The target is (2E)-enoyl-[ACP] glycyltransferase from Archangiaceae.

Target sequence: MFDEVRLKRRIEGKQALLDEVLKPYKPNCHYLKSAFVEYTDDAISSLTSGQPSTGVMTAWGQFSIPESCYIAATGHFNAVEYNICYNQLGYYLLAECFQHRLLAPALDWTYSEYLHRQLPDCLIVEFSSAFRKPINSLDFQGMVSFDVVKVKSKATFIQTSCSFSDAQGGRAEGGALLALLHNTAAPRK

Starting minibinder sequence: GSYSFLALGFLFLMGDGGGESSELMRRLQSLVKQLRRTSERLAVARSTGGDPKEIKKLENEVDSLEDQIADVLEKIMEMAKKAQ

Predicted complex (target, then binder):
Amino acid sequence: MFDEVRLKRRIEGKQALLDEVLKPYKPNCHYLKSAFVEYTDDAISSLTSGQPSTGVMTAWGQFSIPESCYIAATGHFNAVEYNICYNQLGYYLLAECFQHRLLAPALDWTYSEYLHRQLPDCLIVEFSSAFRKPINSLDFQGMVSFDVVKVKSKATFIQTSCSFSDAQGGRAEGGALLALLHNTAAPRK
Amino acid sequence: GSYSFLALGFLFLMGDGGGESSELMRRLQSLVKQLRRTSERLAVARSTGGDPKEIKKLENEVDSLEDQIADVLEKIMEMAKKAQ
Repeated sequence: MFDEVRLKRRIEGKQALLDEVLKPYKPNCHYLKSAFVEYTDDAISSLTSGQPSTGVMTAWGQFSIPESCYIAATGHFNAVEYNICYNQLGYYLLAECFQHRLLAPALDWTYSEYLHRQLPDCLIVEFSSAFRKPINSLDFQGMVSFDVVKVKSKATFIQTSCSFSDAQGGRAEGGALLALLHNTAAPRK
Repeated sequence: GSYSFLALGFLFLMGDGGGESSELMRRLQSLVKQLRRTSERLAVARSTGGDPKEIKKLENEVDSLEDQIADVLEKIMEMAKKAQ
């Protein structure tokens, strides 16, 4: 079956892109330190097929939280930090998708249009997390995968998976349903 | 203000917006709950080789729920824009 010849492609992370994606976050909340994206040639066809497809469109990130942006350090990765890290890596994956048109023809925003829409139009509809073993928040890694893409008239829904781990077996995992709203221009400010 | 919904999901609380915003949030919560249940039923039906007509019915229900969720999200976001 030569469907297995779908080659994984890698988009190496660029610091300038990461800085632009994280600009809305205060500097002490820039938890994602580096990232890259992997995808298969037929990723969007697989994602829009009506069946979940894992491993076809994924961002990988390296994280460090030496100090929480909202609470004294507990030494452990917590649920608020999970949400922040998911968002940052999810935003990064979206940015690379639009930079490289990886969601076309399903959704074909330009990269500039994505940056304008990143905050007002990219929403979490449902979010889940499970903390399996405590994670060392100083040095850990994570992934976000797009598993299903469904295009509707007013929004594109993306079902995502997420996990975080450290070198000592710490692990947290979950998913989220995203809605990318199609409205043409959200006012700023 | 305008906040990122990625951090808050469907638990977003509108400001002191009155009955319409509360009803939209309740409707969103109900639709998301229905979507989860229907999607779970669809997954079971597919994995157990269920009746193709039942699978198609569940697929149509999921599709309809997604359309309705998109409508409600759009209305919520329009109300948030007006509050700015």

Every structure here is predicted, and every binding outcome is inferred from those models rather than measured.

## Design 1

How does the starting binder fare with the swaps S39->K and A70->G?

Prediction: It ranks better and becomes the running best. In binder helix 3, S39 has no steady contact, whereas the longer K39 hydrogen-bonds to target Q159. In helix 4, G70 gives up most of alanine's packing on target F157, while binder E74 gains a hydrogen bond to target N183. Either swap could be responsible.

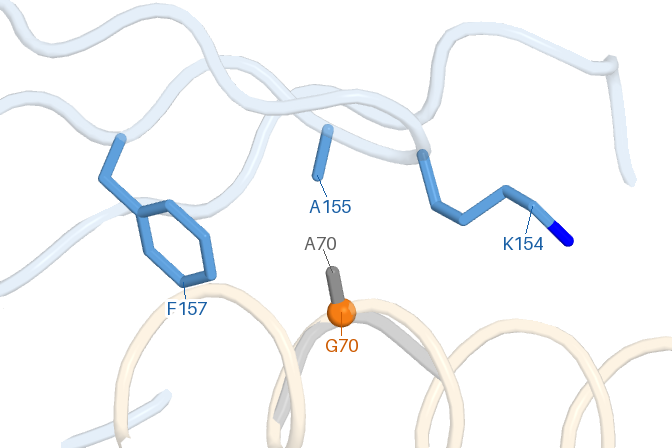
A70->G beside target K154, A155 and F157, with the old side chain gray, the new one orange and target residues blue. These views use one predicted model apiece and draw its polar contacts as dashes; the text follows the consensus of the predictions, so the two can differ.

## Design 2

What does F10->N do to the running best?

Prediction: Predicted binding is essentially unchanged, and F10 stays. Neither side chain holds a steady target contact from this binder loop, which may explain the indifference.

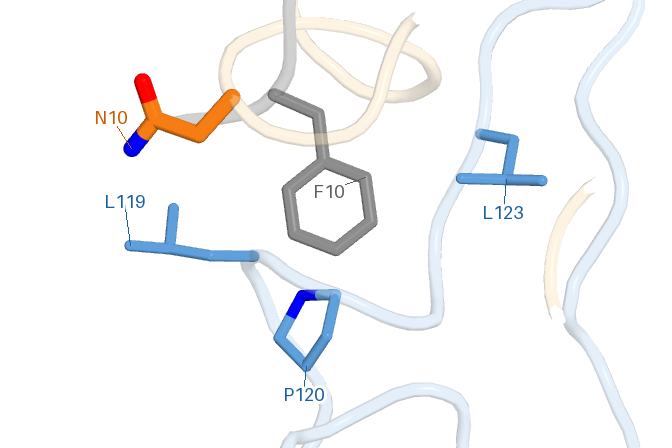
F10->N with target L119, P120 and L123.

## Design 3

What follows from L6->V and V32->M?

Prediction: Predicted affinity is lower, so both are dropped. Binder M32 rests against target V125 and E126 as valine does, and the smaller V6 keeps only one of leucine's faint contacts, with target I124. Binder E74 and M77 also lose contacts, for no evident reason.

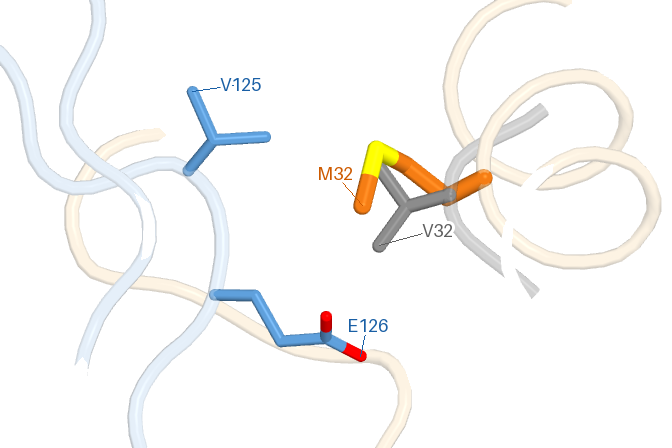
V32->M with target V125 and E126.

## Design 4

How do L6->W, R46->H and D71->R fare together?

Prediction: The design ranks worse and is set aside. Binder positions 6 and 46 lose their light contacts, and the pose shifts. R71 lies against target K154, pairing positive charges, though its share of the loss is unknown.

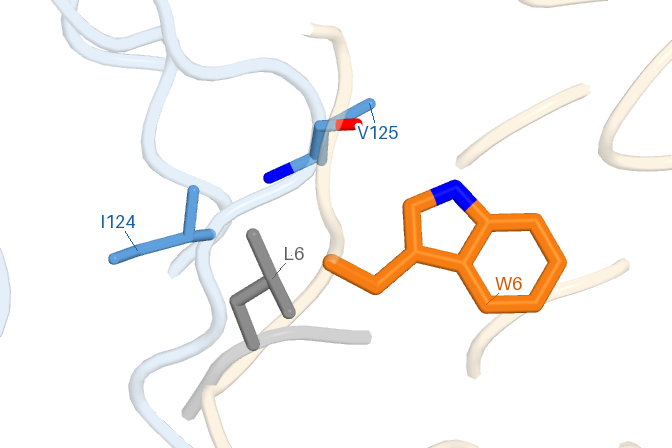
L6->W with target I124 and V125, the old binder overlaid on the new pose.

## Design 5

What happens with L8->I and E66->D?

Prediction: Predicted binding is sharply reduced, and neither is kept. In the running best, L8 sits against target N87 and Y91, and E66 forms a salt bridge with target K150. The variant cannot be placed reliably, so its contacts offer no explanation.

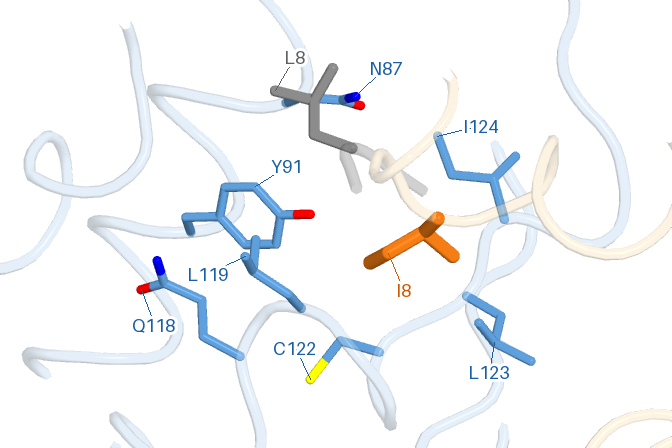
L8->I overlaid on the earlier pose, with target N87, Y91, Q118, L119, C122, L123 and I124.

## Design 6

Where does a design with I69->L and E74->N rank?

Prediction: About level with the running best, which stands. Leucine preserves isoleucine's nonpolar contact with target F157. N74 trades a salt bridge to target K154 and a hydrogen bond to target N183 for a bond to the K154 backbone. In the shifted pose, binder D71 pairs with that lysine, perhaps compensating.

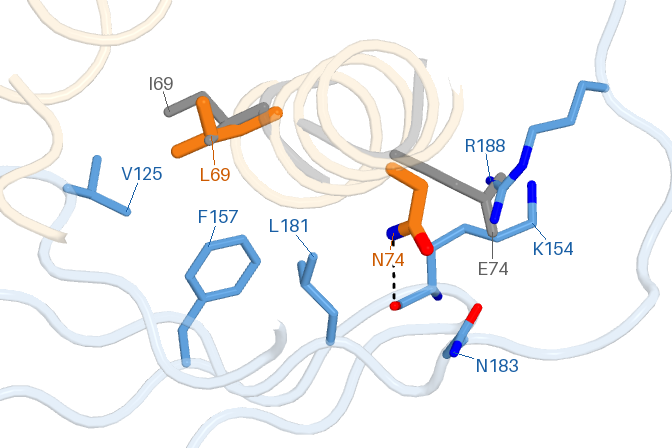
E74->N and I69->L with target V125, K154, F157, L181, N183 and R188.

## Design 7

What does E66->D do alone?

Prediction: It ranks far worse and is discarded. Aspartate keeps the charge but is one carbon shorter. It still meets target K152 and F157, but the salt bridge to target K150 disappears and the pose shifts. Reach seems to matter here, and this swap could suffice to explain design 5.

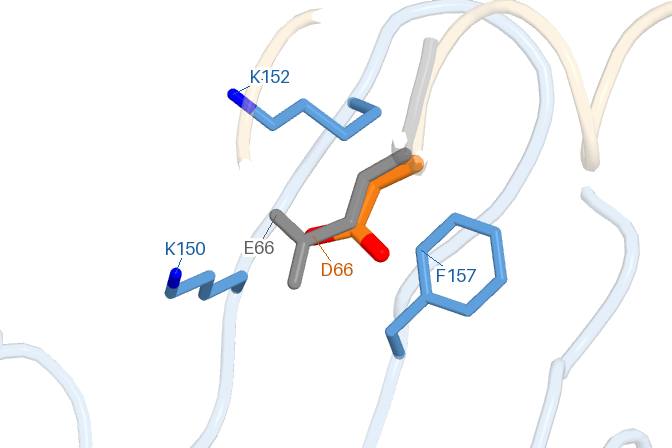
E66->D with target K150, K152 and F157.

## Design 8

What is the effect of F5->W, K81->I and Q84->S?

Prediction: The set is predicted to weaken binding and is dropped. The bulkier W5 loses phenylalanine's contact with target V125, and S84 loses a glancing one with target P187. I81 still lies against target A185. No single swap can be blamed.

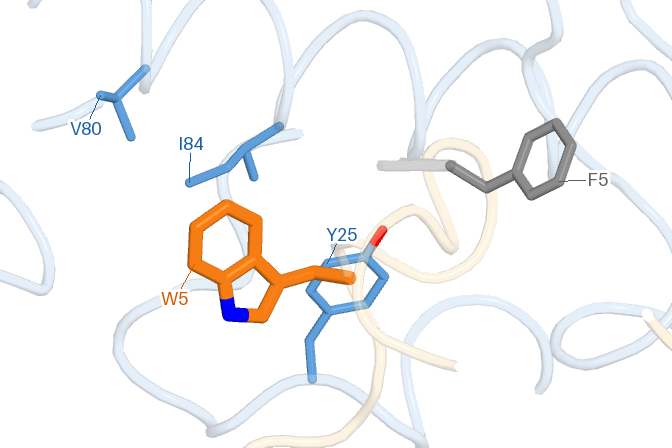
F5->W with target Y25, V80 and I84, the old binder overlaid on the new pose.

## Design 9

How does the binder respond to L8->N, E66->L and L73->H?

Prediction: Its predicted affinity is lower, so none carries forward. Polar N8 loses leucine's packing on target N87 and Y91. L66 replaces the salt bridge to target K150 with packing, while H73 presses on target L123 and L181 in a shifted pose. Replacing two leucines with polar residues may be the cost.

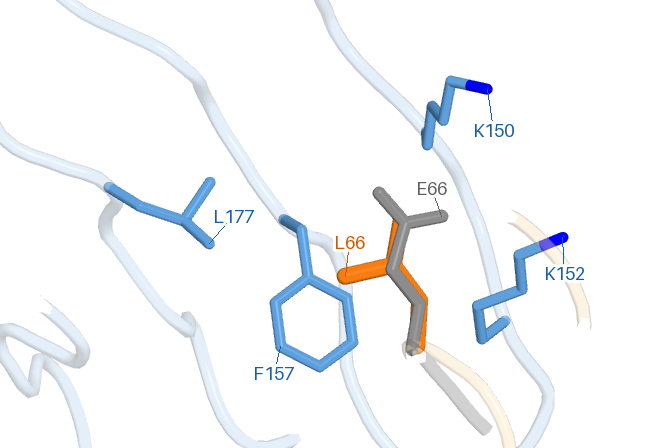
E66->L with target K150, K152, F157 and L177.

## Design 10

What comes of M77->Y?

Prediction: It ranks worse, and M77 stays. Flexible methionine fits against nonpolar target L123, L181 and A185. Tyrosine keeps L181 but otherwise meets target P120 and N183, hydrogen-bonding to the latter as binder E74 loses its own bond there. The new bond apparently fails to repay the lost contacts.

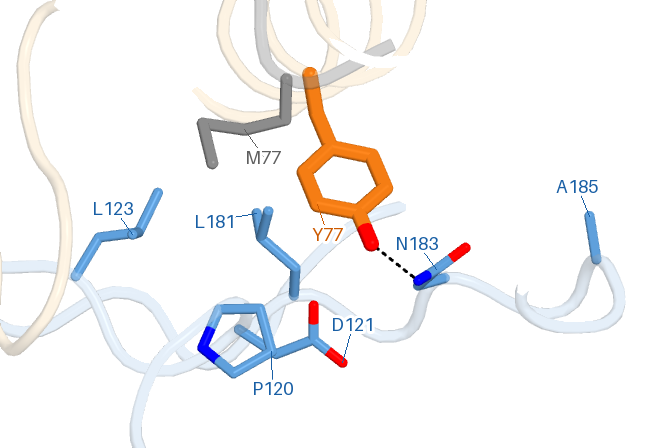
M77->Y with target P120, D121, L123, L181, N183 and A185.

## Design 11

How do L8->V, R46->E and E74->W compare with the running best?

Prediction: Predicted binding is reduced, and all are dropped. V8 loses hold of target N87 and Y91, and E46 makes no steady contact. W74 lies against target K154 and N183 without glutamate's salt bridge or hydrogen bond. Any of these losses could contribute.

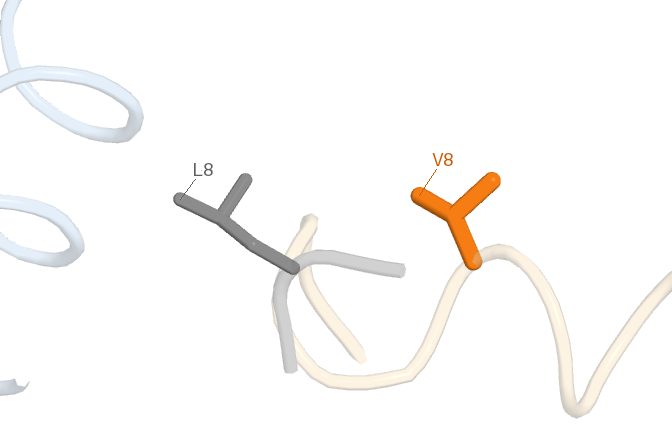
L8->V, the old binder overlaid on the new pose, with no target residue near enough to draw.

## Design 12

What does D67->E do alone?

Prediction: Predicted affinity is higher, making this the running best. Binder D67 only grazes target K152 and S153. E67 settles against K152 and hydrogen-bonds to both the backbone and side chain of S153, while binder E66 regains a salt bridge to K152. With charge unchanged, extra reach is the likely cause.

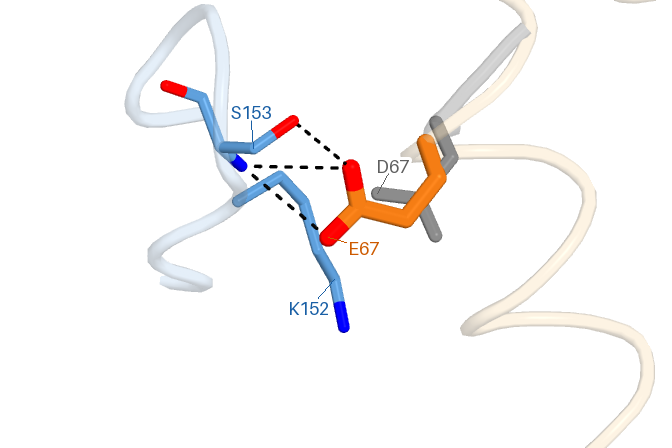
D67->E with target K152 and S153.

## Design 13

What results from L6->Y, R46->M and K81->I?

Prediction: The design ranks worse and is not kept. Binder R46 and K81 now hydrogen-bond to the backbones of target G50 and T184, respectively, which their nonpolar replacements cannot do. Y6, like leucine, makes only faint contact, and the pose shifts. The lost bonds are a plausible cause.

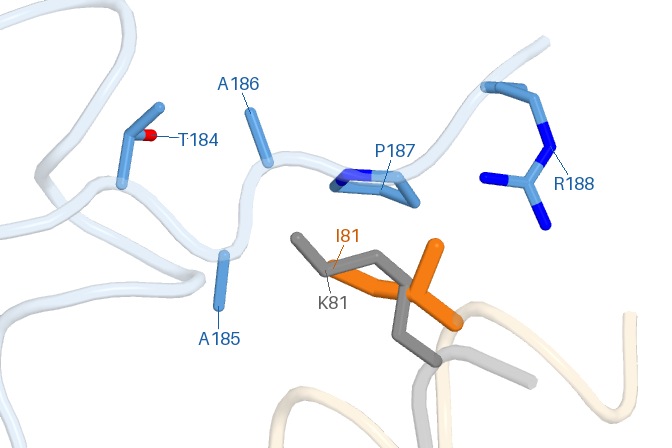
K81->I with target T184, A185, A186, P187 and R188.

## Design 14

What happens when L6->F, G19->P and E66->L are combined?

Prediction: They are predicted to strengthen binding, and all join the running best. F6 turns faint contacts into packing on target I84, while position 19 still has no steady contact. L66 gives up salt bridges but stays against target K150, K152 and F157, whose lysine carbon chains and aromatic ring can suit leucine. Binder K39 also gains a salt bridge to target E126. The credit cannot be divided, but position 66 evidently need not be charged.

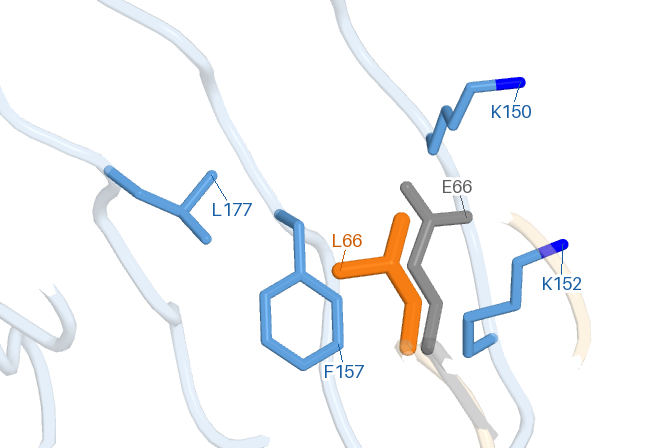
E66->L with target K150, K152, F157 and L177.

## Design 15

How do R46->N and G70->H fare?

Prediction: Predicted affinity is far lower, and both are discarded. No reliable pose emerges, so explanations are tentative. Asparagine may be too short for arginine's bond to target G50, and histidine may crowd target K154 and F157, which glycine only skims.

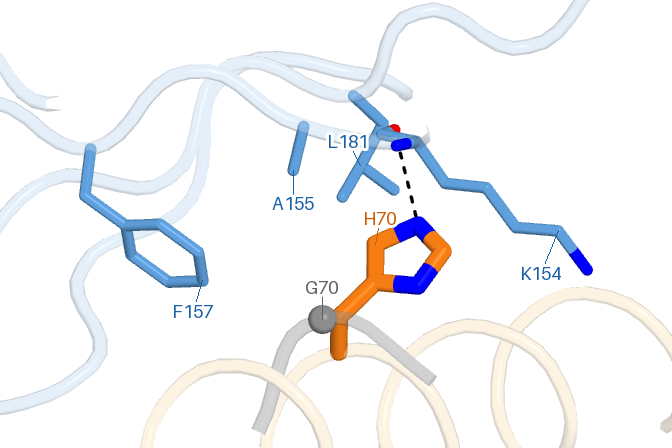
G70->H with target K154, A155, F157 and L181.

## Design 16

What is the effect of L8->Y?

Prediction: The ranking is about the same, and L8 stays. By now this leucine only brushes target L119 and I124, and tyrosine likewise brushes I124, so there seems little to lose.

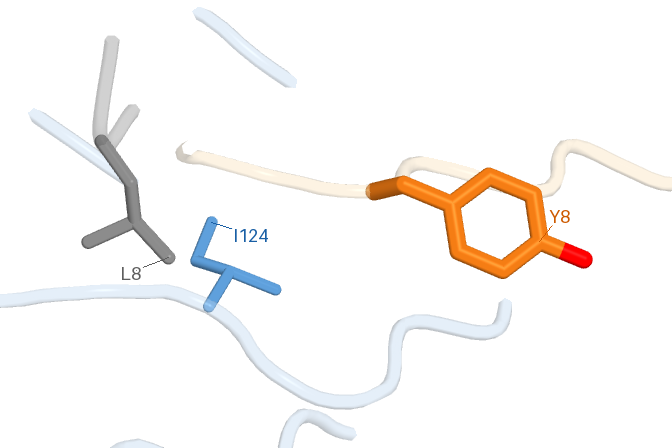
L8->Y with target I124, the old binder overlaid on the new pose.

## Design 17

What follows from Y3->F and K81->R?

Prediction: Predicted binding is about unchanged, and neither is adopted. F3 loses tyrosine's contact with target N83. R81 loses the bond to target T184 and spreads along target A185, A186 and P187, near the target's positively charged R188. Gains and losses may cancel.

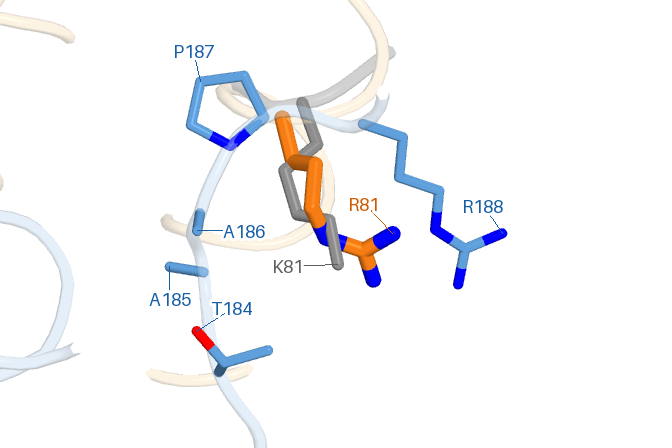
K81->R with target T184, A185, A186, P187 and R188.

## Design 18

Where does the reversal F6->L rank?

Prediction: Roughly level, so F6 remains. Leucine loses the packing on target I84 and only grazes target N83. This suggests that design 14 owes more to L66, P19 or both than to F6.

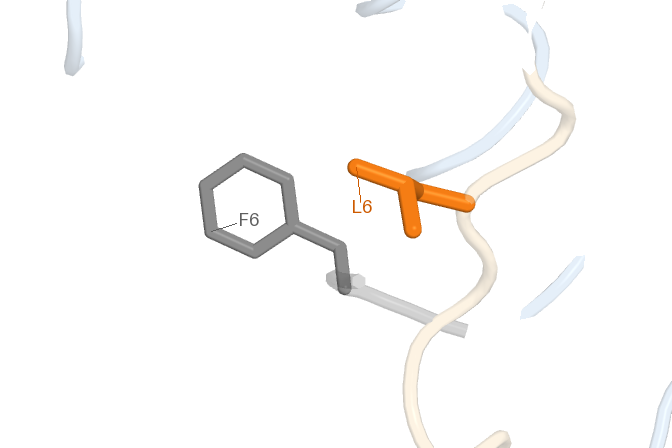
F6->L, the old binder overlaid on the new pose, with no target residue near enough to draw.

## What the target wants

Design 14 is the overall best and ranks far better than the start, with a confidently predicted interface. It carries L6->F, G19->P, S39->K, E66->L, D67->E and A70->G.

Final sequence: GSYSFFALGFLFLMGDGGPESSELMRRLQSLVKQLRRTKERLAVARSTGGDPKEIKKLENEVDSLLEQIGDVLEKIMEMAKKAQ

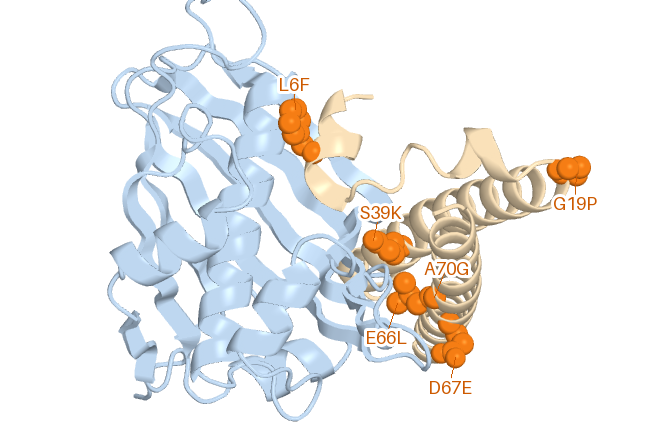
The final complex, with the target pale blue, the binder pale orange and side chains that differ from the start as orange spheres.

The predictions favor an interface carried mainly by binder helix 4. Its acidic D63 and E74 pair with target lysines 150, 152 and 154, and E67, the one gain traced to a single swap, reaches target S153. Nonpolar binder L66 and I69 cover target F157, and flexible M77 suits the patch around target L123 and L181. Around this core, the favored design has long hydrogen-bond donors at binder positions 39, 46 and 81.

The predictions most clearly disfavor short aspartate at binder position 66 and tyrosine at 77. Combined swaps also caution, less firmly, against bulk at 70 and against removing the donors at 46 and 81. Binder positions with little contact, such as 10, or 8 in the final design, appear more tolerant.